# Substitutions in a minibinder against a Bacillales lipoprotein

The target was a putative lipoprotein from Bacillales, possibly a single domain of it: MKKIVIPTLSIILLFGCSYEDEQDELGELSSEPLEVEIFLEPDVQVDESVEVETEVTQGGKPVDDAHEVEFEIRVADTEEGIFIEAEPQGDGIYSISYSFAEDGIYEVQSHVTARGMHIMPVETVKVHP

The starting design was a 91-residue minibinder: QDERIFLLGRVKKKNNGSYNIEILTITPEELKSLSSSGDEYLGFFIPRSELDEDIQRQLEEIVEEFLRSPKEKYRRFAEVLREALERRRQQ

Structure prediction before any mutation:
């Protein structure tokens, strides 16, 4: 009986990482604070493409394996906006590229889950016509 | 595991530079629907449907470390969380 064997060379570690992250969280919460900051120009223009970044560190060290990093973008003082998944850039930086279609005052909030913590800093940005 | 909660401090910075923090225990669905403008949050993602004794003991140890944080926001969070955990033990 010949079963079709793995065509790939040696993909060794893939499945373990994604399936086992829950067990790490169940075992122990981290006692070091997770620090999360947003970097965003405070004043931007309508239709200008800007980089929105969040930096994730723990004990001064970058965290590159956050479980979840999203940006919520909403008009200030409103209930909901849109959510955009951030891309890891290395050195604890997660980012999106974004452009605002309308002028106004917005809030940008990152949603970060890492090291058993969940942290949601928020920044305000003024979008000029 | 299909049940998880967030244990969060909703953070409001006061005019005198100190922090007012409210402790919330909410589901992921509740967090998504939470209407909140200007508030930041910090806390824990708990892979349980409730705080069990093991998690509570871990949180009590973490609080002691956060009370020594150089960041006032974390010290205030730890103070409020400690009080909430103590009240929970009396229940």
């Amino acid at each position: 009986m010949k079963k079709i064997v793995i065509p790939t060379l040696s993909i060794i570690l893939l499945f373990g990482c994604s399936y086992e992250d829950e067990q790490d969280e169940l075992g122990e919460l981290s006692s070091e604070p997770l620090e999360v900051e947003i970097f965003l120009e405070p004043d931007v223009q309508v239709d200008e493409s800007v980089e929105v970044e969040t930096e994730v560190t723990q004990g001064g060290k970058p965290v590159d394996d956050a479980h979840e990093v999203e940006f919520e973008i909403r008009v200030a003082d409103t209930e909901e906006g849109i959510f955009i998944e951030a891309e890891p850039q290395g050195d604890g930086i997660y980012s999106i590229s974004y452009s605002f279609a309308e002028d106004g005052i917005y809030e940008v909030q990152s949603h970060v889950t890492a090291r058993g913590m969940h942290i949601m800093p928020v920044e305000t940005v003024k979008v000029h016509p | 595991q299909d049940e998880r909660i967030f244990l969060l401090g909703r953070v409001k910075k006061k005019n005198n530079g100190s922090y007012n923090i409210e402790i919330l225990t909410i589901t992921p669905e509740e967090l998504k629907s939470l209407s909140s403008s200007g508030d930041e949050y910090l806390g824990f993602f708990i892979p349980r449907s409730e705080l069990d004794e093991d998690i509570q003991r871990q949180l009590e140890e973490i609080v002691e470390e956060f009370l020594r944080s150089p960041k006032e926001k974390y010290r205030r969070f730890a103070e409020v969380l400690r009080e909430a955990l103590e009240r929970r033990r009396q229940q």

At the site, the binder's third strand paired with the target's G116–M120 stretch through backbone hydrogen bonds from Y41, G43 and F45. The preceding binder loop reached target R74, D77, E107 and Q109, while two helices lay against target L29–L34. All structures and effects described here came from prediction and may not reflect real binding.

Each mutant was built on, and compared with, the best design so far, called the template.

## R4Y, K32R, G43A and F45E

Incorporating these substitutions was predicted to reduce affinity sharply, and no reliable complex emerged. Binder G43 had paired with target H118, and F45 had rested on target T113. Crowding at the glycine or an acid replacing the ring may have disturbed the strand pairing.

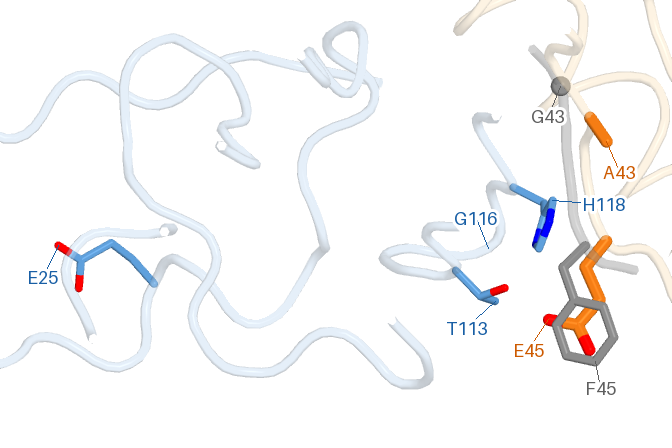
Binder F45E and G43A near target T113, G116 and H118, with old side chains in gray, new ones in orange and target residues in blue. Here and below, any dashes link polar atoms that lie close in one sampled model; a bond that most other predictions lack is treated as absent in the text.

## Y41F and F66W

This pair was favorable for predicted binding and became the template. Binder F41 kept the tyrosine's contacts with target M120. W66 still lay against target P33 and M117 but added a hydrogen bond to the backbone of target S31, which phenylalanine's side chain cannot make. The pose also shifted, so neither substitution could take sole credit.

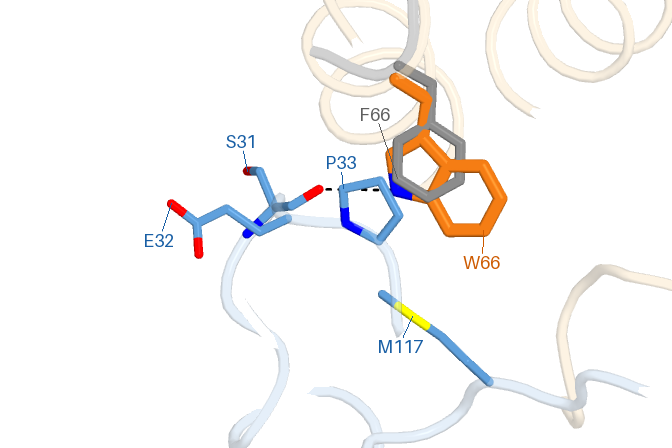
Binder F66W beside target S31, P33 and M117, with the old binder laid onto the new pose.

## L8F and E50D

Against the template, this mutant's predicted binding was judged far worse, and its placement was uncertain. Binder L8 had touched target H118, whereas E50 had no stable partner. A bulkier ring at position 8 may have fitted poorly.

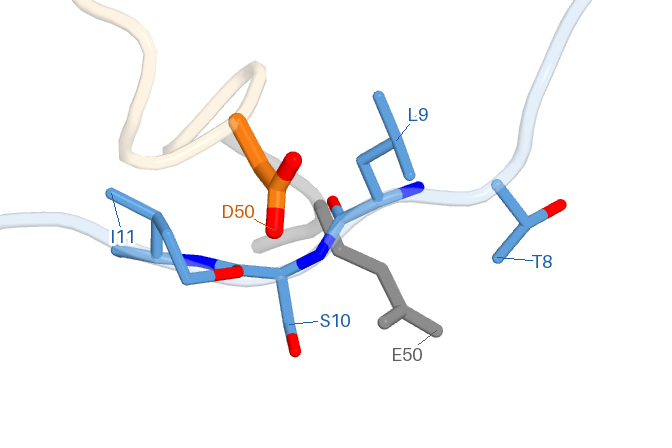
Binder E50D, laid onto the template's pose, with target T8–I11.

## G38N and F41S

Given these substitutions, the model expected greatly diminished binding and found no dependable pose. Binder G38 had bonded to target E107 through its backbone. Serine at position 41 removed the ring that had covered target M120, a plausible loss of hydrophobic packing.

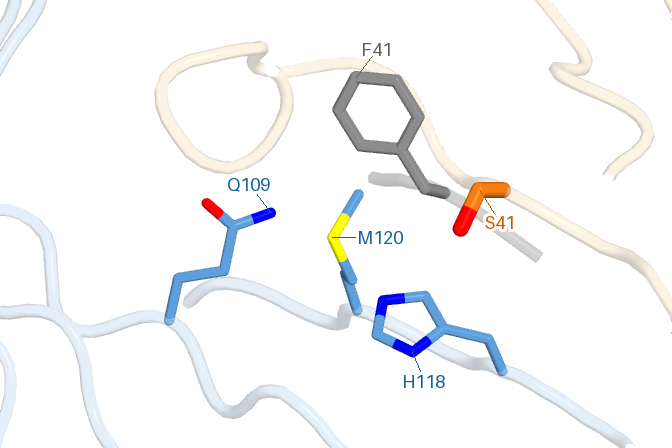
Binder F41S near target Q109, H118 and M120.

## S35Q, F44Q, E50G and R76M

In this mutant, the modelled association was much weaker than in the template, with no clear docking. Binder S35 had touched target E79, and F44 had lain against target M117. Polar glutamine probably suited that methionine less well than phenylalanine did.

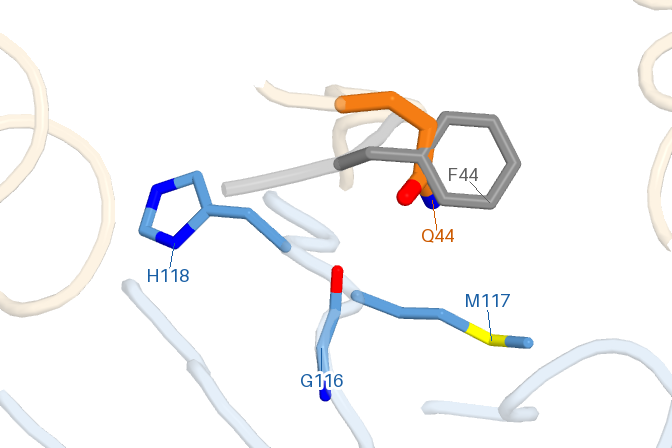
Binder F44Q, laid onto the template's pose, near target G116–H118.

## F44Y, R48F and E50K

Introducing these three was expected to lower affinity steeply, and the complex could not be placed reliably. Only binder F44 had held a steady target contact, with M117. Its site may not accept an added hydroxyl, though the other substitutions could have altered the binder's own loop.

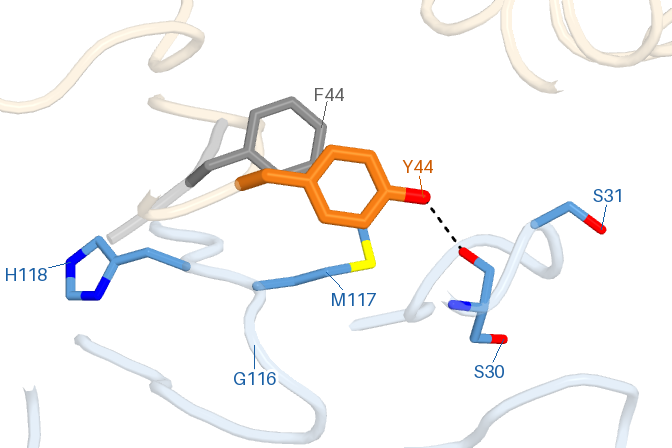
Binder F44Y near target S31, M117 and H118.

## F41E and I55V

This pair was highly unfavorable for computed binding and left the pose undetermined. Binder I55 had made no lasting target contact, so the likelier cause was a charged glutamate replacing the ring against target M120.

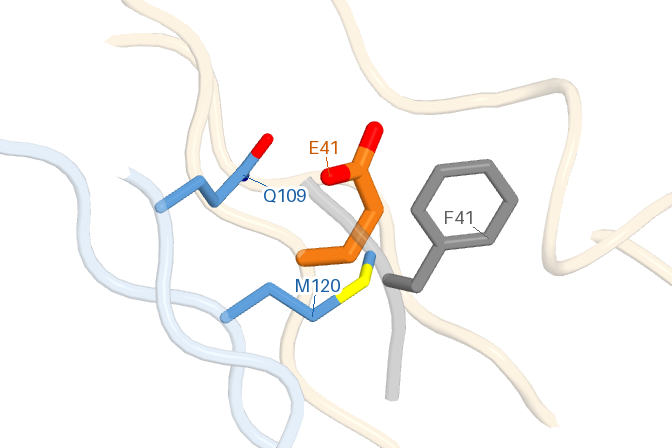
Binder F41E near target Q109 and M120.

## S37R and W66F

Compared with the template, this mutant was predicted to bind worse. Binder S37 had hydrogen-bonded to target E107 and the D77 backbone, but arginine only grazed target E79 and E107 despite its complementary charge. F66 retained the hydrophobic contacts and lost the bond to target S31. Either loss could have mattered.

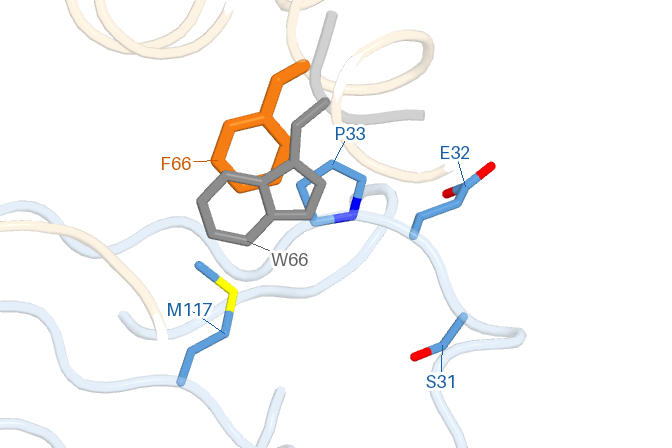
Binder W66F beside target S31, P33 and M117.

## F6L, I23A, S36V and I55H

With these substitutions, the model expected much poorer binding. Binder L6 still met target H118, but the pose moved and L8 lost that contact. V36 merely brushed target R74, and H55 skimmed target L26 and G27. These modest differences did not explain so large a drop.

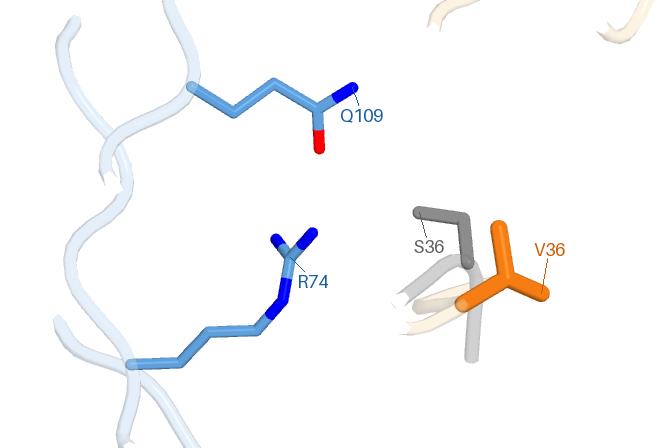
Binder S36V near target R74 and Q109.

## R4L, P28L and F41Y

Here the predicted interaction was far weaker than the template's, without a trustworthy pose. Binder Y41 had contacted target M120 in the starting design, so tyrosine alone was an incomplete explanation. Replacing P28 may have affected the binder's first helix.

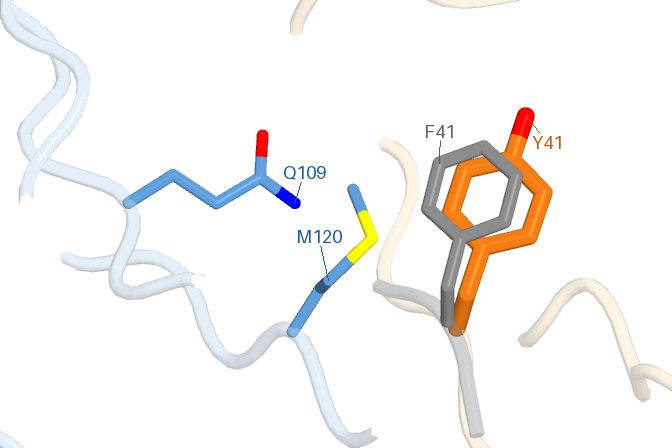
Binder F41Y near target Q109 and M120.

## D39S, F41S and E83K

Incorporating this set was predicted to cut affinity severely, leaving no credible complex. Binder D39 had bonded to target Q109 through its backbone, which serine could in principle preserve. Losing the ring against target M120 again seemed the likelier problem.

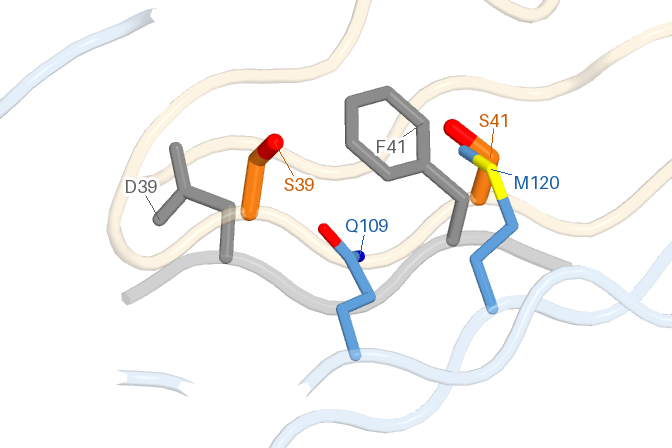
Binder F41S and D39S near target Q109 and M120.

## F6Y, S37V and F45R

These substitutions were favorable for modelled binding, and the mutant became the template. In a shifted pose, binder Y6 stayed against target H118, while V37 traded serine's hydrogen bonds for packing against target D77. R45 kept the contacts with target T113 and G116 and added a hydrogen bond to target H67. Arginine's long stem and polar tip can serve both roles, although its contribution was not isolated.

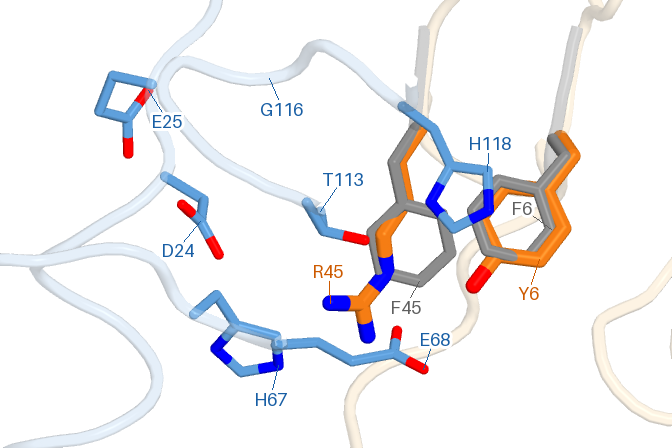
Binder F45R and F6Y near target H67, T113, G116 and H118.

## Y6F, F41Y and R45F

Set against the template, this mutant's computed binding was judged far worse. All three positions reverted to their starting residues. Contacts with target H118 and M120 survived, but the pose moved and the bond to target H67 disappeared. This supported the template's trio without separating their effects.

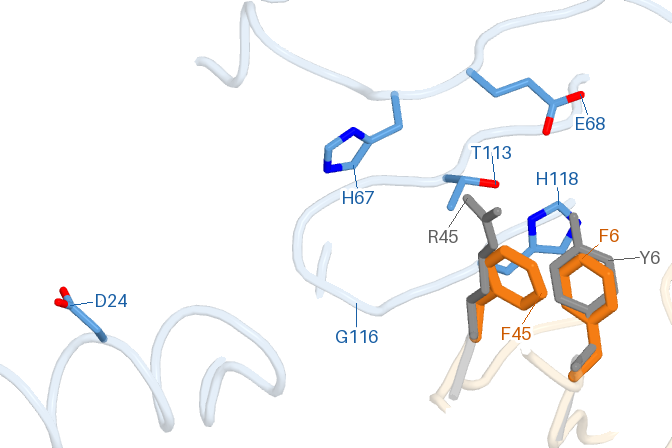
Binder R45F and Y6F near target H67, T113 and H118.

## S36T, E40I, E65R and Y74W

Given these four, the model expected greatly reduced binding. Binder T36 hydrogen-bonded to target R74 and Q109, and R65 to the target S30 backbone. However, I40 only brushed target P121, where glutamate had packed, and W74 exchanged a bond to the target L34 backbone for one to target E35. The new bonds apparently did not offset the losses and the shifted pose.

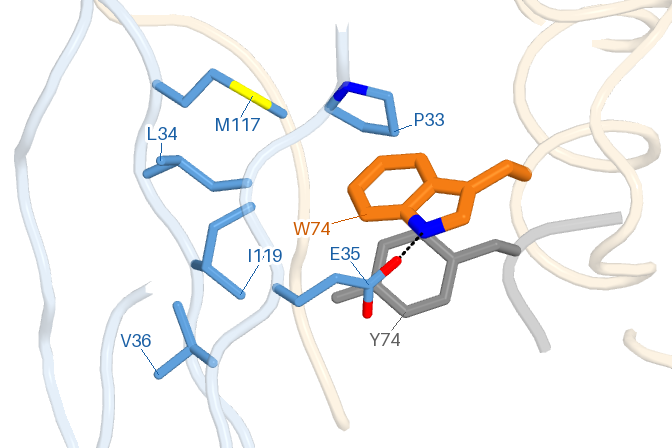
Binder Y74W near target P33, L34 and E35.

## L8W, S36E, G43N and E65S

In this mutant, predicted binding was much weaker than in the template, and docking was unresolved. Binder L8 and G43 had both contacted target H118, so enlarging them may have crowded it. E36 also added an acid to a loop facing several target acids.

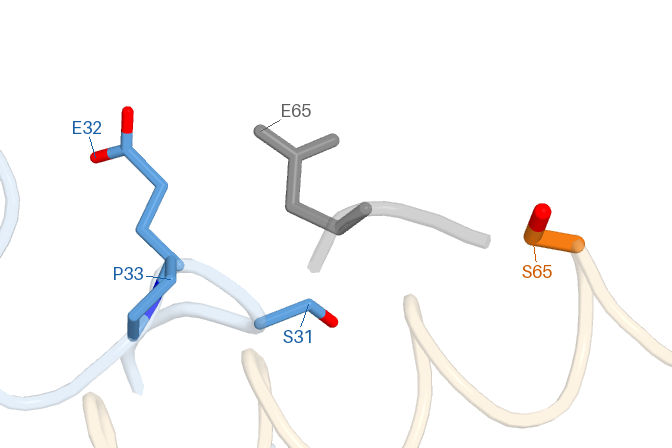
Binder E65S, laid onto the template's pose, near target S31–P33.

## F41Q and F44H

Introducing this pair was expected to lower affinity drastically, and no convincing pose remained. Binder F41 had covered target M120, and F44 had met target L26 and M117. More polar side chains probably matched these hydrophobic partners poorly.

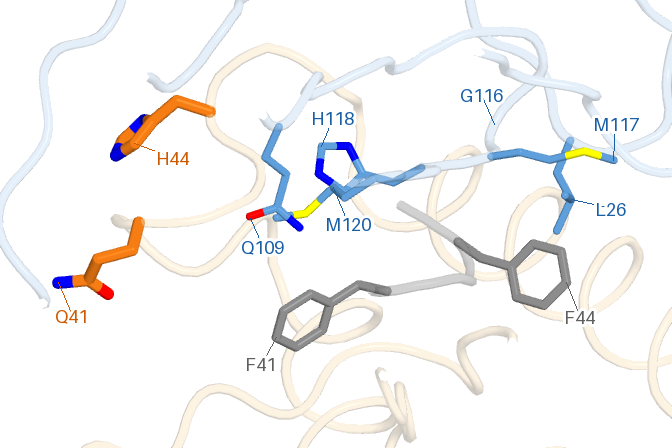
Binder F41Q and F44H near target L26, M117 and M120.

## S36T, D52N, Q58R and E65V

This set was favorable for predicted binding and was carried forward. Binder T36 kept the backbone bond to target R74 and added side-chain bonds to target R74 and Q109. R58 bonded to the backbone of target L26 and G27, where glutamine had scarcely reached. V65 preserved packing against target S31 and E32 while removing a like-charge pairing with the latter. N52 made no steady contact, and the gain may have been shared.

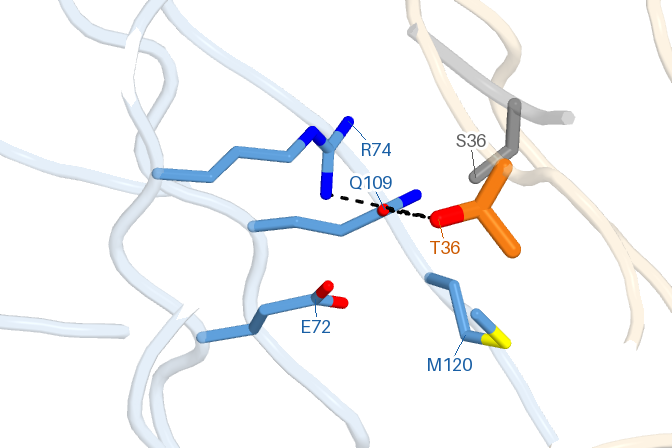
Binder S36T near target R74 and Q109.

## G38N and E40F

Relative to the template, this mutant was predicted to bind worse. Binder N38 bonded to target E107 through its side chain instead of its backbone, and F40 touched target I119 as well as P121. The added contacts did not explain the decline, though the loop may have needed glycine's flexibility.

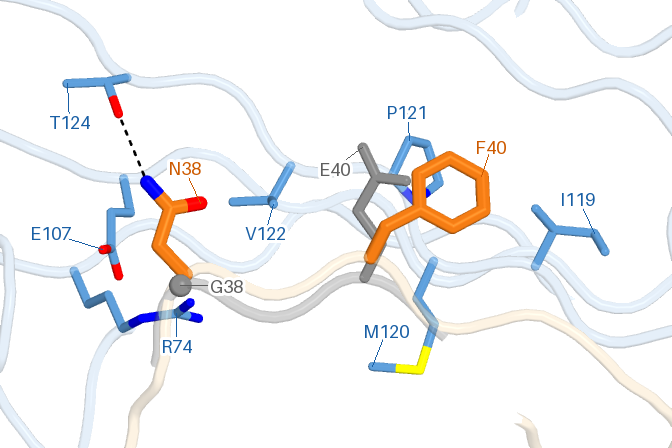
Binder E40F and G38N near target E107, I119 and P121.

## R4E, G43D and S69T

With these substitutions, the model expected far poorer binding and could not settle on a pose. Binder R4 and S69 had contributed little direct contact. As with alanine and asparagine, aspartate at position 43 may have obstructed pairing with target H118.

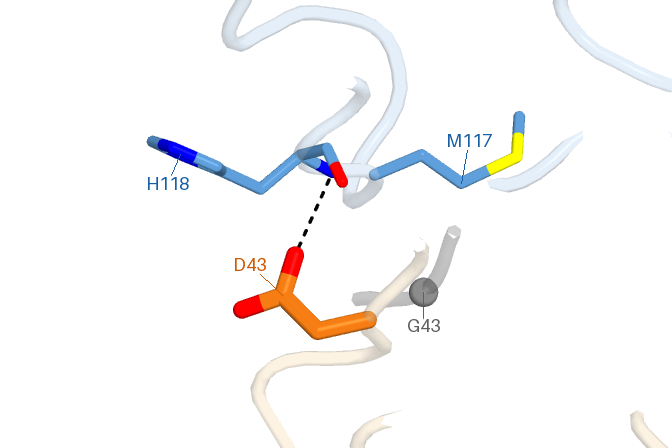
Binder G43D near target M117 and H118.

## The final design

The best design was predicted to bind far better than the start, with a confidently modelled interface. It carried F6Y, S36T, S37V, Y41F, F45R, D52N, Q58R, E65V and F66W: QDERIYLLGRVKKKNNGSYNIEILTITPEELKSLSTVGDEFLGFRIPRSELNEDIQRRLEEIVEVWLRSPKEKYRRFAEVLREALERRRQQ

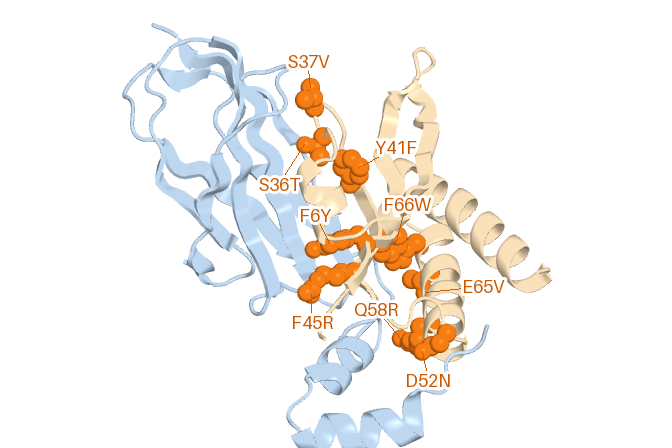
The final complex, with the target in pale blue, the binder in pale orange and side chains that differ from the start as orange spheres.

## What the target wanted

The predictions favored an intact strand pairing with target G116–M120, with phenylalanine at binder positions 41 and 44 against the methionines and glycine at 43. Arginine suited position 45, although its bond to target H67 was absent from the final model. Binder Y6 and L8 accompanied the strand at target H118.

In the binder loop, the favored combination was threonine at 36 for target R74 and Q109, compact valine at 37 and glycine at 38. On the helices, it was R58, W66 and Y74, whose side chains could bond to exposed target backbone, with uncharged V65 beside target E32.

The predictions argued against polar replacements at binder positions 41 and 44, any of the side chains tried at 43, and aromatic bulk at 8. Because substitutions always came in groups, these preferences remained inferences, strongest where a pattern recurred.